# Minibinder design against FlgN

A phenylalanine on one of its helices distinguishes this site on FlgN, a flagellar protein from Vibrionaceae: all three helices of the 68-residue starting minibinder lean on it. Every structure and binding effect described here is predicted by computation, not measured.

Target sequence: MNDRTTLVKTLLSDLAQDAANYDKLDSLLAKQHAHLTRRDSQALNAISETVQPLMDALNSNAQRRVTCLETLGVSADDEGMRKVLTALPEAYGRQGLAHWERIYALAKRCQEQNNANGRLLAQQKQLFDKLLKPEHAFSYAPSL

Starting binder: MSERERKRELLRALVEEAREYFRSMPEPGEKIPFSEIAEFMQFFDYILEKLREIDPDFADEVERELSR

Modelled complex:
């Protein structure tokens, strides 16, 4: 038997945790961009090790959020979340909504930053590919 | 096989390895998982390291071009 109070407490706790984790991810992606510009592979590897557990936690909570919303009888999306939050006592509802809206904004920023970092990587790949074309590689072979 | 021919063959093999890996990378405009960016950069470093073993002057030129 699912206790509605327990479901709502879980949902609110997860939202706060996700907001904090998305704040960390946002900072890490900005650092990733800087390290990518500097071509600092060691720093990029360290960033990746920190990002992975954050992504795992965010994904796990996202799955649990869907389950909680469906069990509460609302759609598992923004509309359903807002229905739950507006039904709470004002202080809890306001705090949950602030976290929910921050999570959405941060997720969008993180996706935009990841796209920008991907474009920078693609530029480096293109330059590598151009420099390593057979005609260039052959002409730089040792001798004379 | 002459030393020049051996280095040319080593360089050709390295270029083919790099191009095979590049075909597995996302195309421009495609999304890249956050965790994979470091792996791609490590491969670039690996290629540069191998290139330097074969032809240090060419490796220096490649690094200069990548820094522009």
């Amino acid at each position: 038997m699912n206790d509605r109070t327990t479901l709502v407490k879980t949902l609110l706790s997860d939202l706060a945790q996700d907001a904090a984790n998305y704040d960390k991810l946002d900072s890490l992606l900005a650092k990733q961009h800087a390290h990518l510009t500097r071509r600092d592979s060691q720093a990029l590897n360290a960033i990746s090790e920190t990002v992975q557990p954050l992504m795992d936690a965010l994904n796990s909570n996202a799955q649990r959020r869907v389950t909680c919303l469906e069990t509460l009888g609302v759609s598992a999306d923004d509309e359903g979340m807002r229905k739950v939050l507006t039904a709470l006592p004002e202080a809890y509802g306001r705090q949950g909504l602030a976290h929910w809206e921050r999570i959405y904004a941060l997720a969008k920023r993180c996706q935009e930053q990841n796209n920008a970092n991907g474009r920078l990587l693609a530029q480096q790949k293109q330059l590598f590919d151009k420099l390593l074309k057979p005609e260039h590689a052959f002409s730089y072979a040792p001798s004379l | 096989m002459s030393e020049r021919e051996r280095k040319r063959e080593l360089l050709r093999a390295l270029v083919e390895e790099a191009r095979e890996y590049f075909r597995s990378m996302p195309e421009p405009g495609e999304k890249i998982p956050f965790s994979e960016i470091a792996e791609f950069m490590q491969f670039f470093d690996y290629i540069l390291e191998k290139l330097r073993e074969i032809d240090p002057d060419f490796a220096d030129e490649v690094e200069r071009e990548l820094s522009r």

That residue, target Phe128, meets binder Phe22, Phe44, Ile47, Leu48 and Leu66. The binder's second helix also covers target Leu29, Leu36, Leu44 and Leu121. All mutations are in the binder, and each mutant is built on and compared with the reference, the best design so far.

1. Arg19Lys/Phe44Leu/Phe58Leu underperforms in silico and is dropped. In the reference, Arg19 forms a salt bridge with target Asp129, Phe44 lies against target Leu121, Gln124, Lys125 and Phe128, and Phe58 meets target Ala137 and Tyr140. Leucines may cover these surfaces less fully than rings, but the mutant cannot be placed reliably enough to tell.

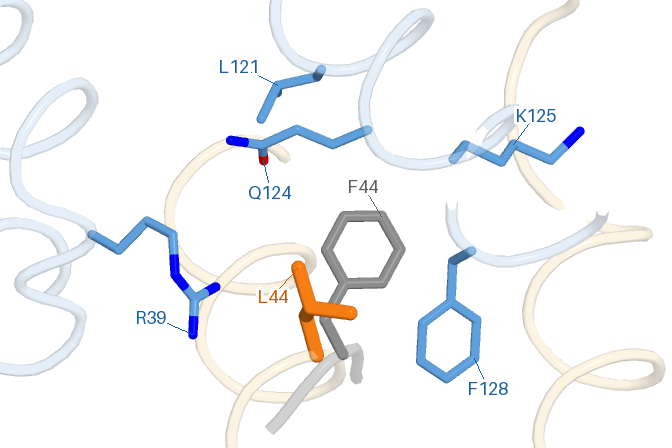
Phe44Leu, with the old side chain gray, the new one orange, and target residues including Leu121 and Phe128 blue. Here and below, any dashes link polar atoms that lie close in one sampled model; a bond that most other predictions lack is treated as absent in the text.

2. Ala38Arg/Asp45Val/Glu65Asp is expected to make little difference, so the reference stays. Arg38 trades packing on target Leu44 for a hydrogen bond to target Ser48, while Val45 touches target Ser41 without the former hydrogen bond. Asp65 still meets target Leu131. The gains and losses may cancel.

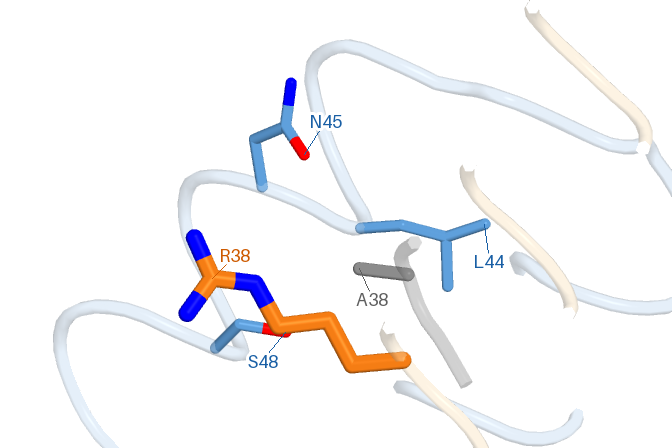
Ala38Arg beside target Leu44, Asn45 and Ser48.

3. Arg4Gln/Ala38Val/Asp55Trp performs about like the reference in silico and is not kept. Gln4 lets go of target Pro142, and Val38 loses target Leu44, only grazing nearby polar residues. In a binder loop, Trp55 picks up target Ala141, perhaps compensating.

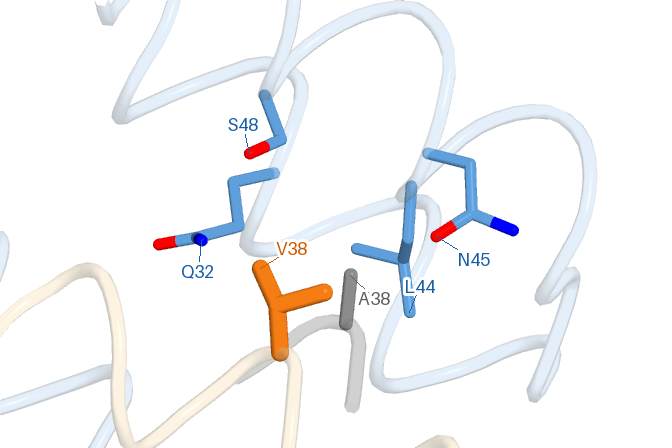
Ala38Val with target Gln32, Leu44, Asn45 and Ser48.

4. Arg8Phe/Pro28Ile/Met41Ala is expected neither to help nor to hurt, and is set aside. Met41 reaches from the second helix to target Leu36, Arg39, Leu44, Leu121 and Gln124, packing that alanine largely gives up. Phe8 gains target Ala141, and Ile28 brushes the surface. Either these compensate or methionine's bulk contributes little.

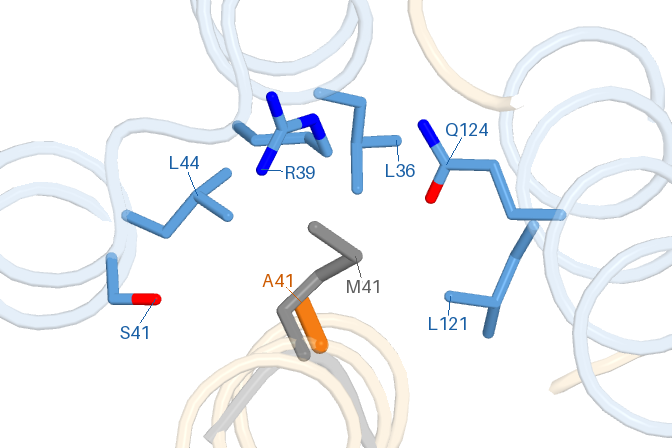
Met41Ala among target Leu36, Arg39, Leu44, Leu121 and Gln124.

5. Lys7Gln/Ala38Glu/Leu66Ala underperforms badly in silico and is discarded. No dependable bound structure emerges. Lys7 has no lasting contact to lose, whereas Leu66 rests the third helix on target Arg39, Leu127 and Phe128. Trimming that leucine, or putting an acid beside target Leu44, could explain the fall.

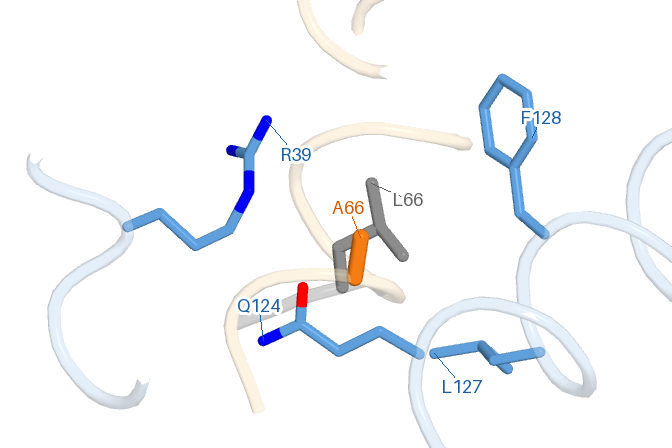
Leu66Ala facing target Arg39, Leu127 and Phe128.

6. With Arg19His/Phe58Ile/Glu61Tyr, the prediction hardly moves and the reference stands. His19 hydrogen-bonds to target Asp129 but lacks arginine's salt bridge and its bond to the backbone of target Leu132. Ile58 withdraws from target Ala137 and Tyr140, and position 61 shifts from that tyrosine to target Leu131. The old contacts seem replaceable.

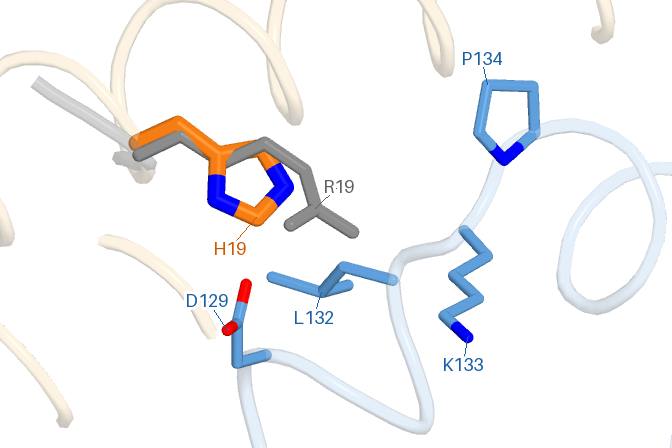
Arg19His near target Asp129, Leu132 and Lys133.

7. Arg4His/Arg8Phe/Phe58Ile roughly ties in silico and is not carried forward. His4 hydrogen-bonds to the backbone of target Tyr140 and Ala141, and Phe8 covers target Ala137 and Ala141, while Ile58 loses the old ring's packing. Rearranging contacts near the target's C-terminus brings no evident net gain.

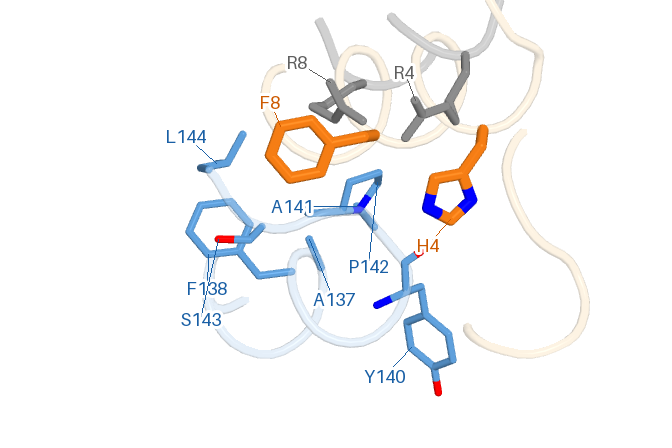
Arg4His/Arg8Phe along the target from Ala137 to Leu144.

8. Lys7Glu/Arg19Glu/Ala38Asp is expected to hurt and is rejected. The mutant has no trustworthy placement, so its contacts are unknown. Glu19 cannot reproduce the salt bridge to target Asp129, and Asp38 brings charge to where alanine meets target Leu44. Mutant 5 also has an acid at binder position 38, making that a suspect, though an unproven one.

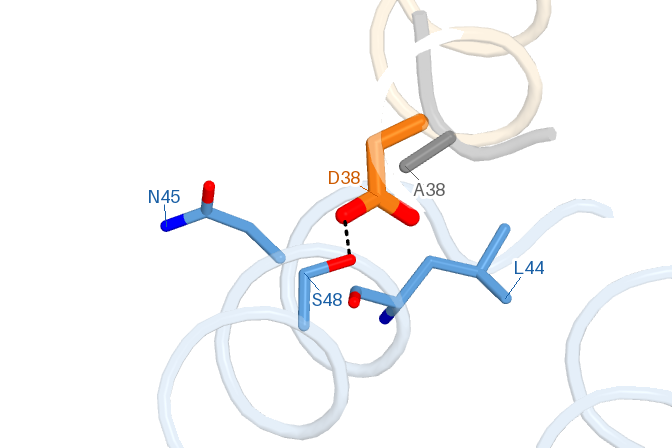
Ala38Asp beside target Leu44, Asn45 and Ser48.

9. No real change is expected from Arg19Val/Lys31Asn, and the reference is retained. Val19 gives up all of arginine's contacts with target Asp129, Leu132 and Lys133, while loop residue 31 only skims the target in either form. The salt bridge at binder position 19 therefore looks dispensable.

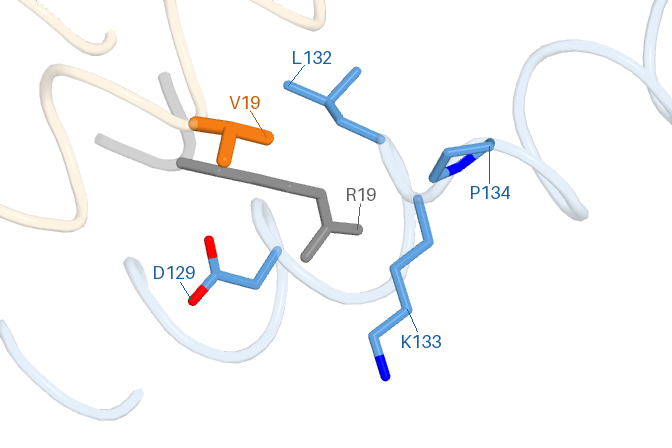
Arg19Val opposite target Asp129, Leu132 and Lys133.

10. Pro33Ser/Phe58Val comes out about level in silico and is left behind. Loop position 33 makes no stable contact before or after. Val58 loses target Tyr140 and scarcely reaches target Ala137, suggesting, with mutants 6 and 7, that this position needs no aromatic ring.

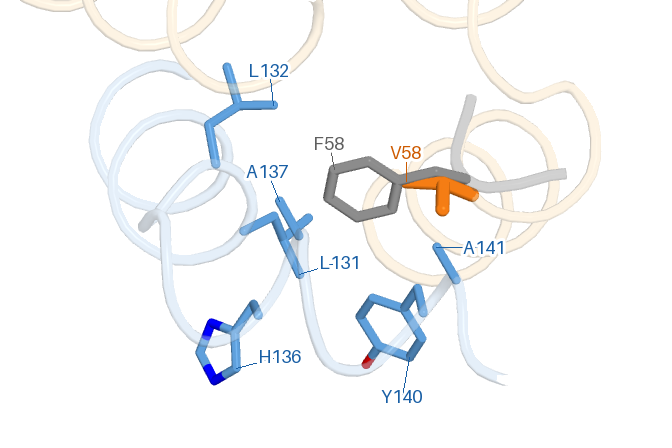
Phe58Val near target His136, Ala137 and Tyr140.

11. Val15Tyr/Arg19Asp outperforms in silico and becomes the reference. On the first helix, Val15 reaches only target Leu132, whereas tyrosine also spreads over target Asp129, Lys133 and Pro134 and hydrogen-bonds to the aspartate. Asp19 puts a like charge near that same aspartate. Tyrosine is thus the likelier source of the gain, although it is not tested alone.

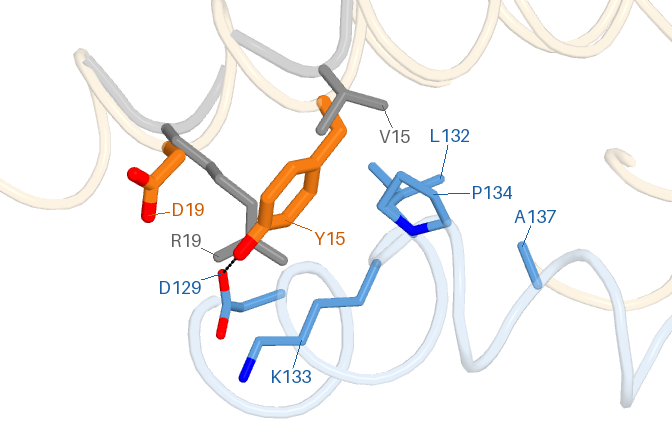
Val15Tyr/Arg19Asp with target Asp129, Leu132, Lys133 and Pro134.

12. Arg12Gly/Phe22Met/Leu48Arg is expected to hurt, leaving mutant 11 as the reference. Gly12 loses target Pro134 and Phe138, and glycine generally destabilizes helices. Met22 keeps target Lys125 and Asp129 but leaves Phe128. Arg48 still touches that ring while bringing positive charge close to target Arg39. Any of these could contribute.

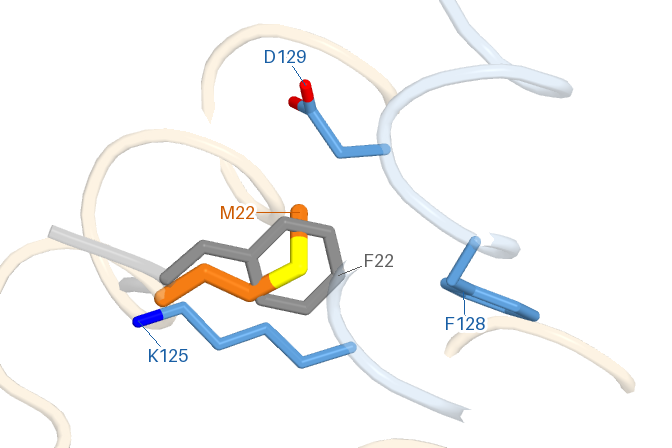
Phe22Met against target Lys125, Phe128 and Asp129.

13. Asp19Arg/Met41Gln/Ser67Asp is expected to help, and all three mutations are carried forward. Restoring Arg19 removes the like-charge pairing with target Asp129, though the two hardly touch. Gln41 keeps methionine's packing on target Leu36, Arg39 and Leu44, leaves Leu121, and hydrogen-bonds to target Gln124. Asp67 forms a salt bridge with target Arg39, where serine makes no lasting contact. Better polar complementarity plausibly underlies the joint gain.

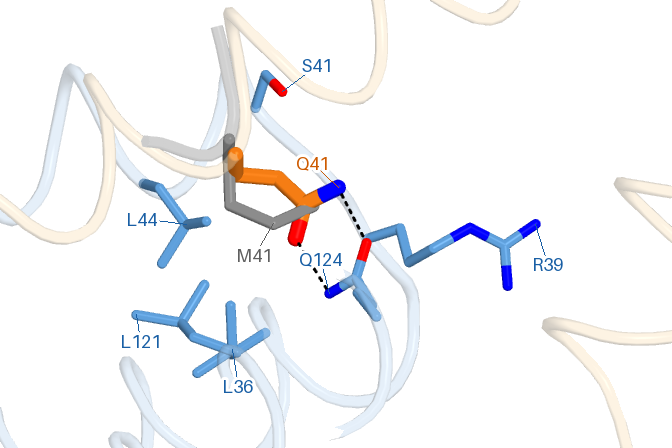
Met41Gln among target Leu36, Arg39, Leu44 and Gln124.

14. In silico, Met25Tyr/Gln42Thr/Asp67Tyr underperforms by a wide margin, so mutant 13 stays. Tyr67 lies against target Arg39 but cannot pair with its charge. The shorter Thr42 loses the hydrogen bond to target Asn45, and Tyr25 drops an already faint loop contact. The lost polar interactions are a reasonable explanation.

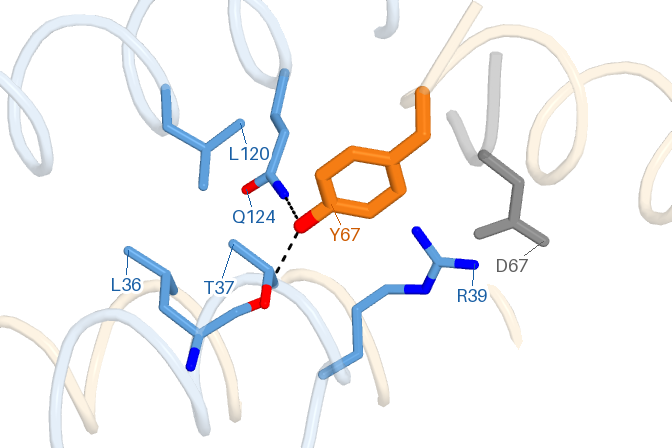
Asp67Tyr near target Leu36, Arg39 and Gln124.

15. Phe34Leu/Phe44His/Asp45Glu is expected to hurt severely and is not adopted. Leu34 stays in the hydrophobic patch around target Leu29 and Met55 but loses Leu25 and Cys110 there. His44 keeps phenylalanine's neighbours, setting a more polar ring against target Leu121 and Phe128. Glu45 exchanges a hydrogen bond to target Ser41 for a salt bridge to target Arg39. Poorer hydrophobic packing may outweigh that new charge pair.

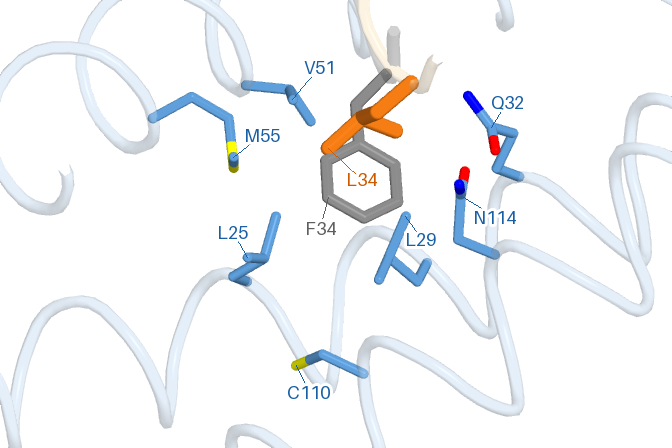
Phe34Leu among target Leu25, Leu29, Val51, Met55 and Cys110.

16. Ala18Ile/Met25Lys/Glu65Gln outperforms mutant 13 in silico and takes over as the reference. The mutated residues' own contacts explain little: Ile18 grazes target Phe128, Asp129 and Leu132, Lys25 has no stable partner, and Gln65 keeps target Leu127 and Leu131. The benefit may be indirect, since in the binder's loop Glu27 gains a salt bridge to target Lys125 and Pro28 settles on target Leu121.

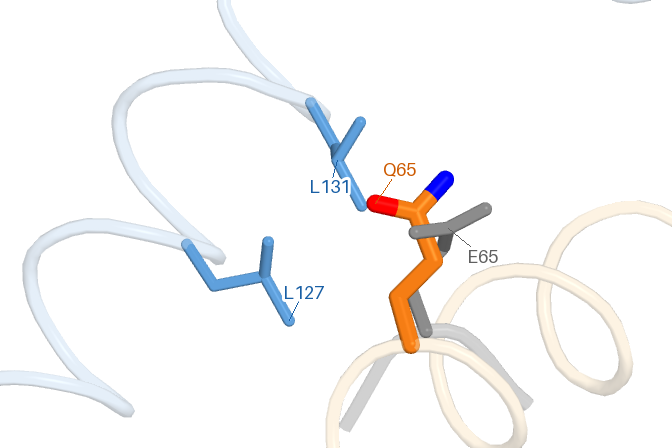
Glu65Gln beside target Leu127 and Leu131.

17. Gln41Met/Gln42Gly underperforms in silico, and the reference is unchanged. Met41 regains target Leu121 but forfeits the hydrogen bond to target Gln124. Gln42 touches the target only lightly here, so any cost of glycine may lie in helix stability. The result fits a preference for glutamine at binder position 41 without isolating it.

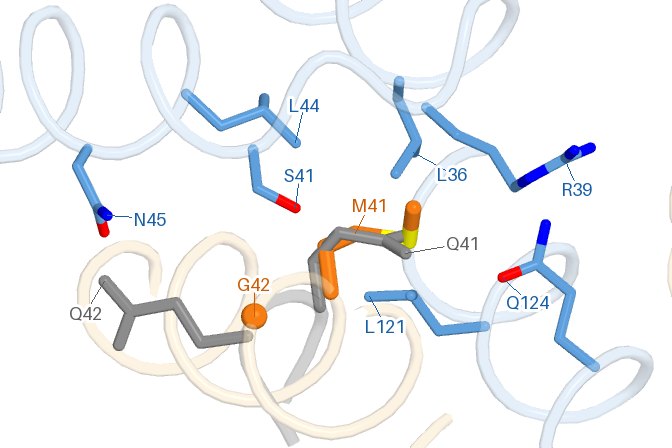
Gln41Met/Gln42Gly with target Ser41, Asn45, Leu121 and Gln124.

The best design is mutant 16, which far outperforms the start in silico and has a confidently predicted interface. It carries Val15Tyr/Ala18Ile/Met25Lys/Met41Gln/Glu65Gln/Ser67Asp.

Final binder: MSERERKRELLRALYEEIREYFRSKPEPGEKIPFSEIAEFQQFFDYILEKLREIDPDFADEVERQLDR

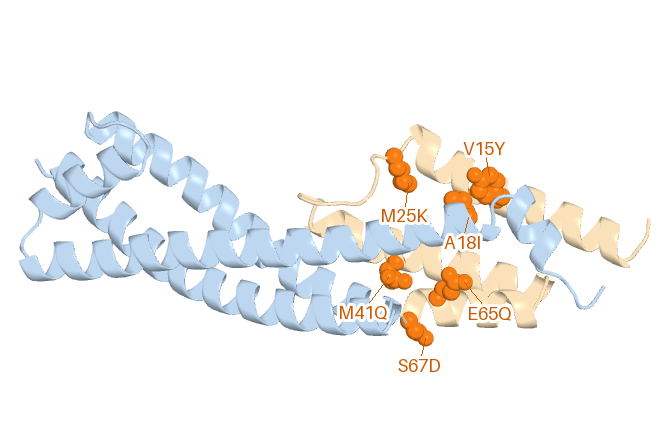
The final complex, with the target pale blue, the binder pale orange, and side chains that differ from the start as orange spheres.

Against FlgN, the predictions favor a hydrophobic core: binder Phe34 in the patch around target Leu25, Leu29 and Met55, and binder Phe44 and Leu66 against target Phe128. Around it they favor matched polar groups, with glutamine at binder position 41 bonding to target Gln124, an acid at 67 pairing with target Arg39, and tyrosine at 15 covering target Leu132 to Pro134. Binder positions 19 and 58 accept varied side chains.

Because the mutations come in groups, these preferences are inferences. On the same footing, the predictions argue against smaller or more polar core residues, an acid at binder position 38, positive charge at 48 near target Arg39, and glycine within the binder's helices.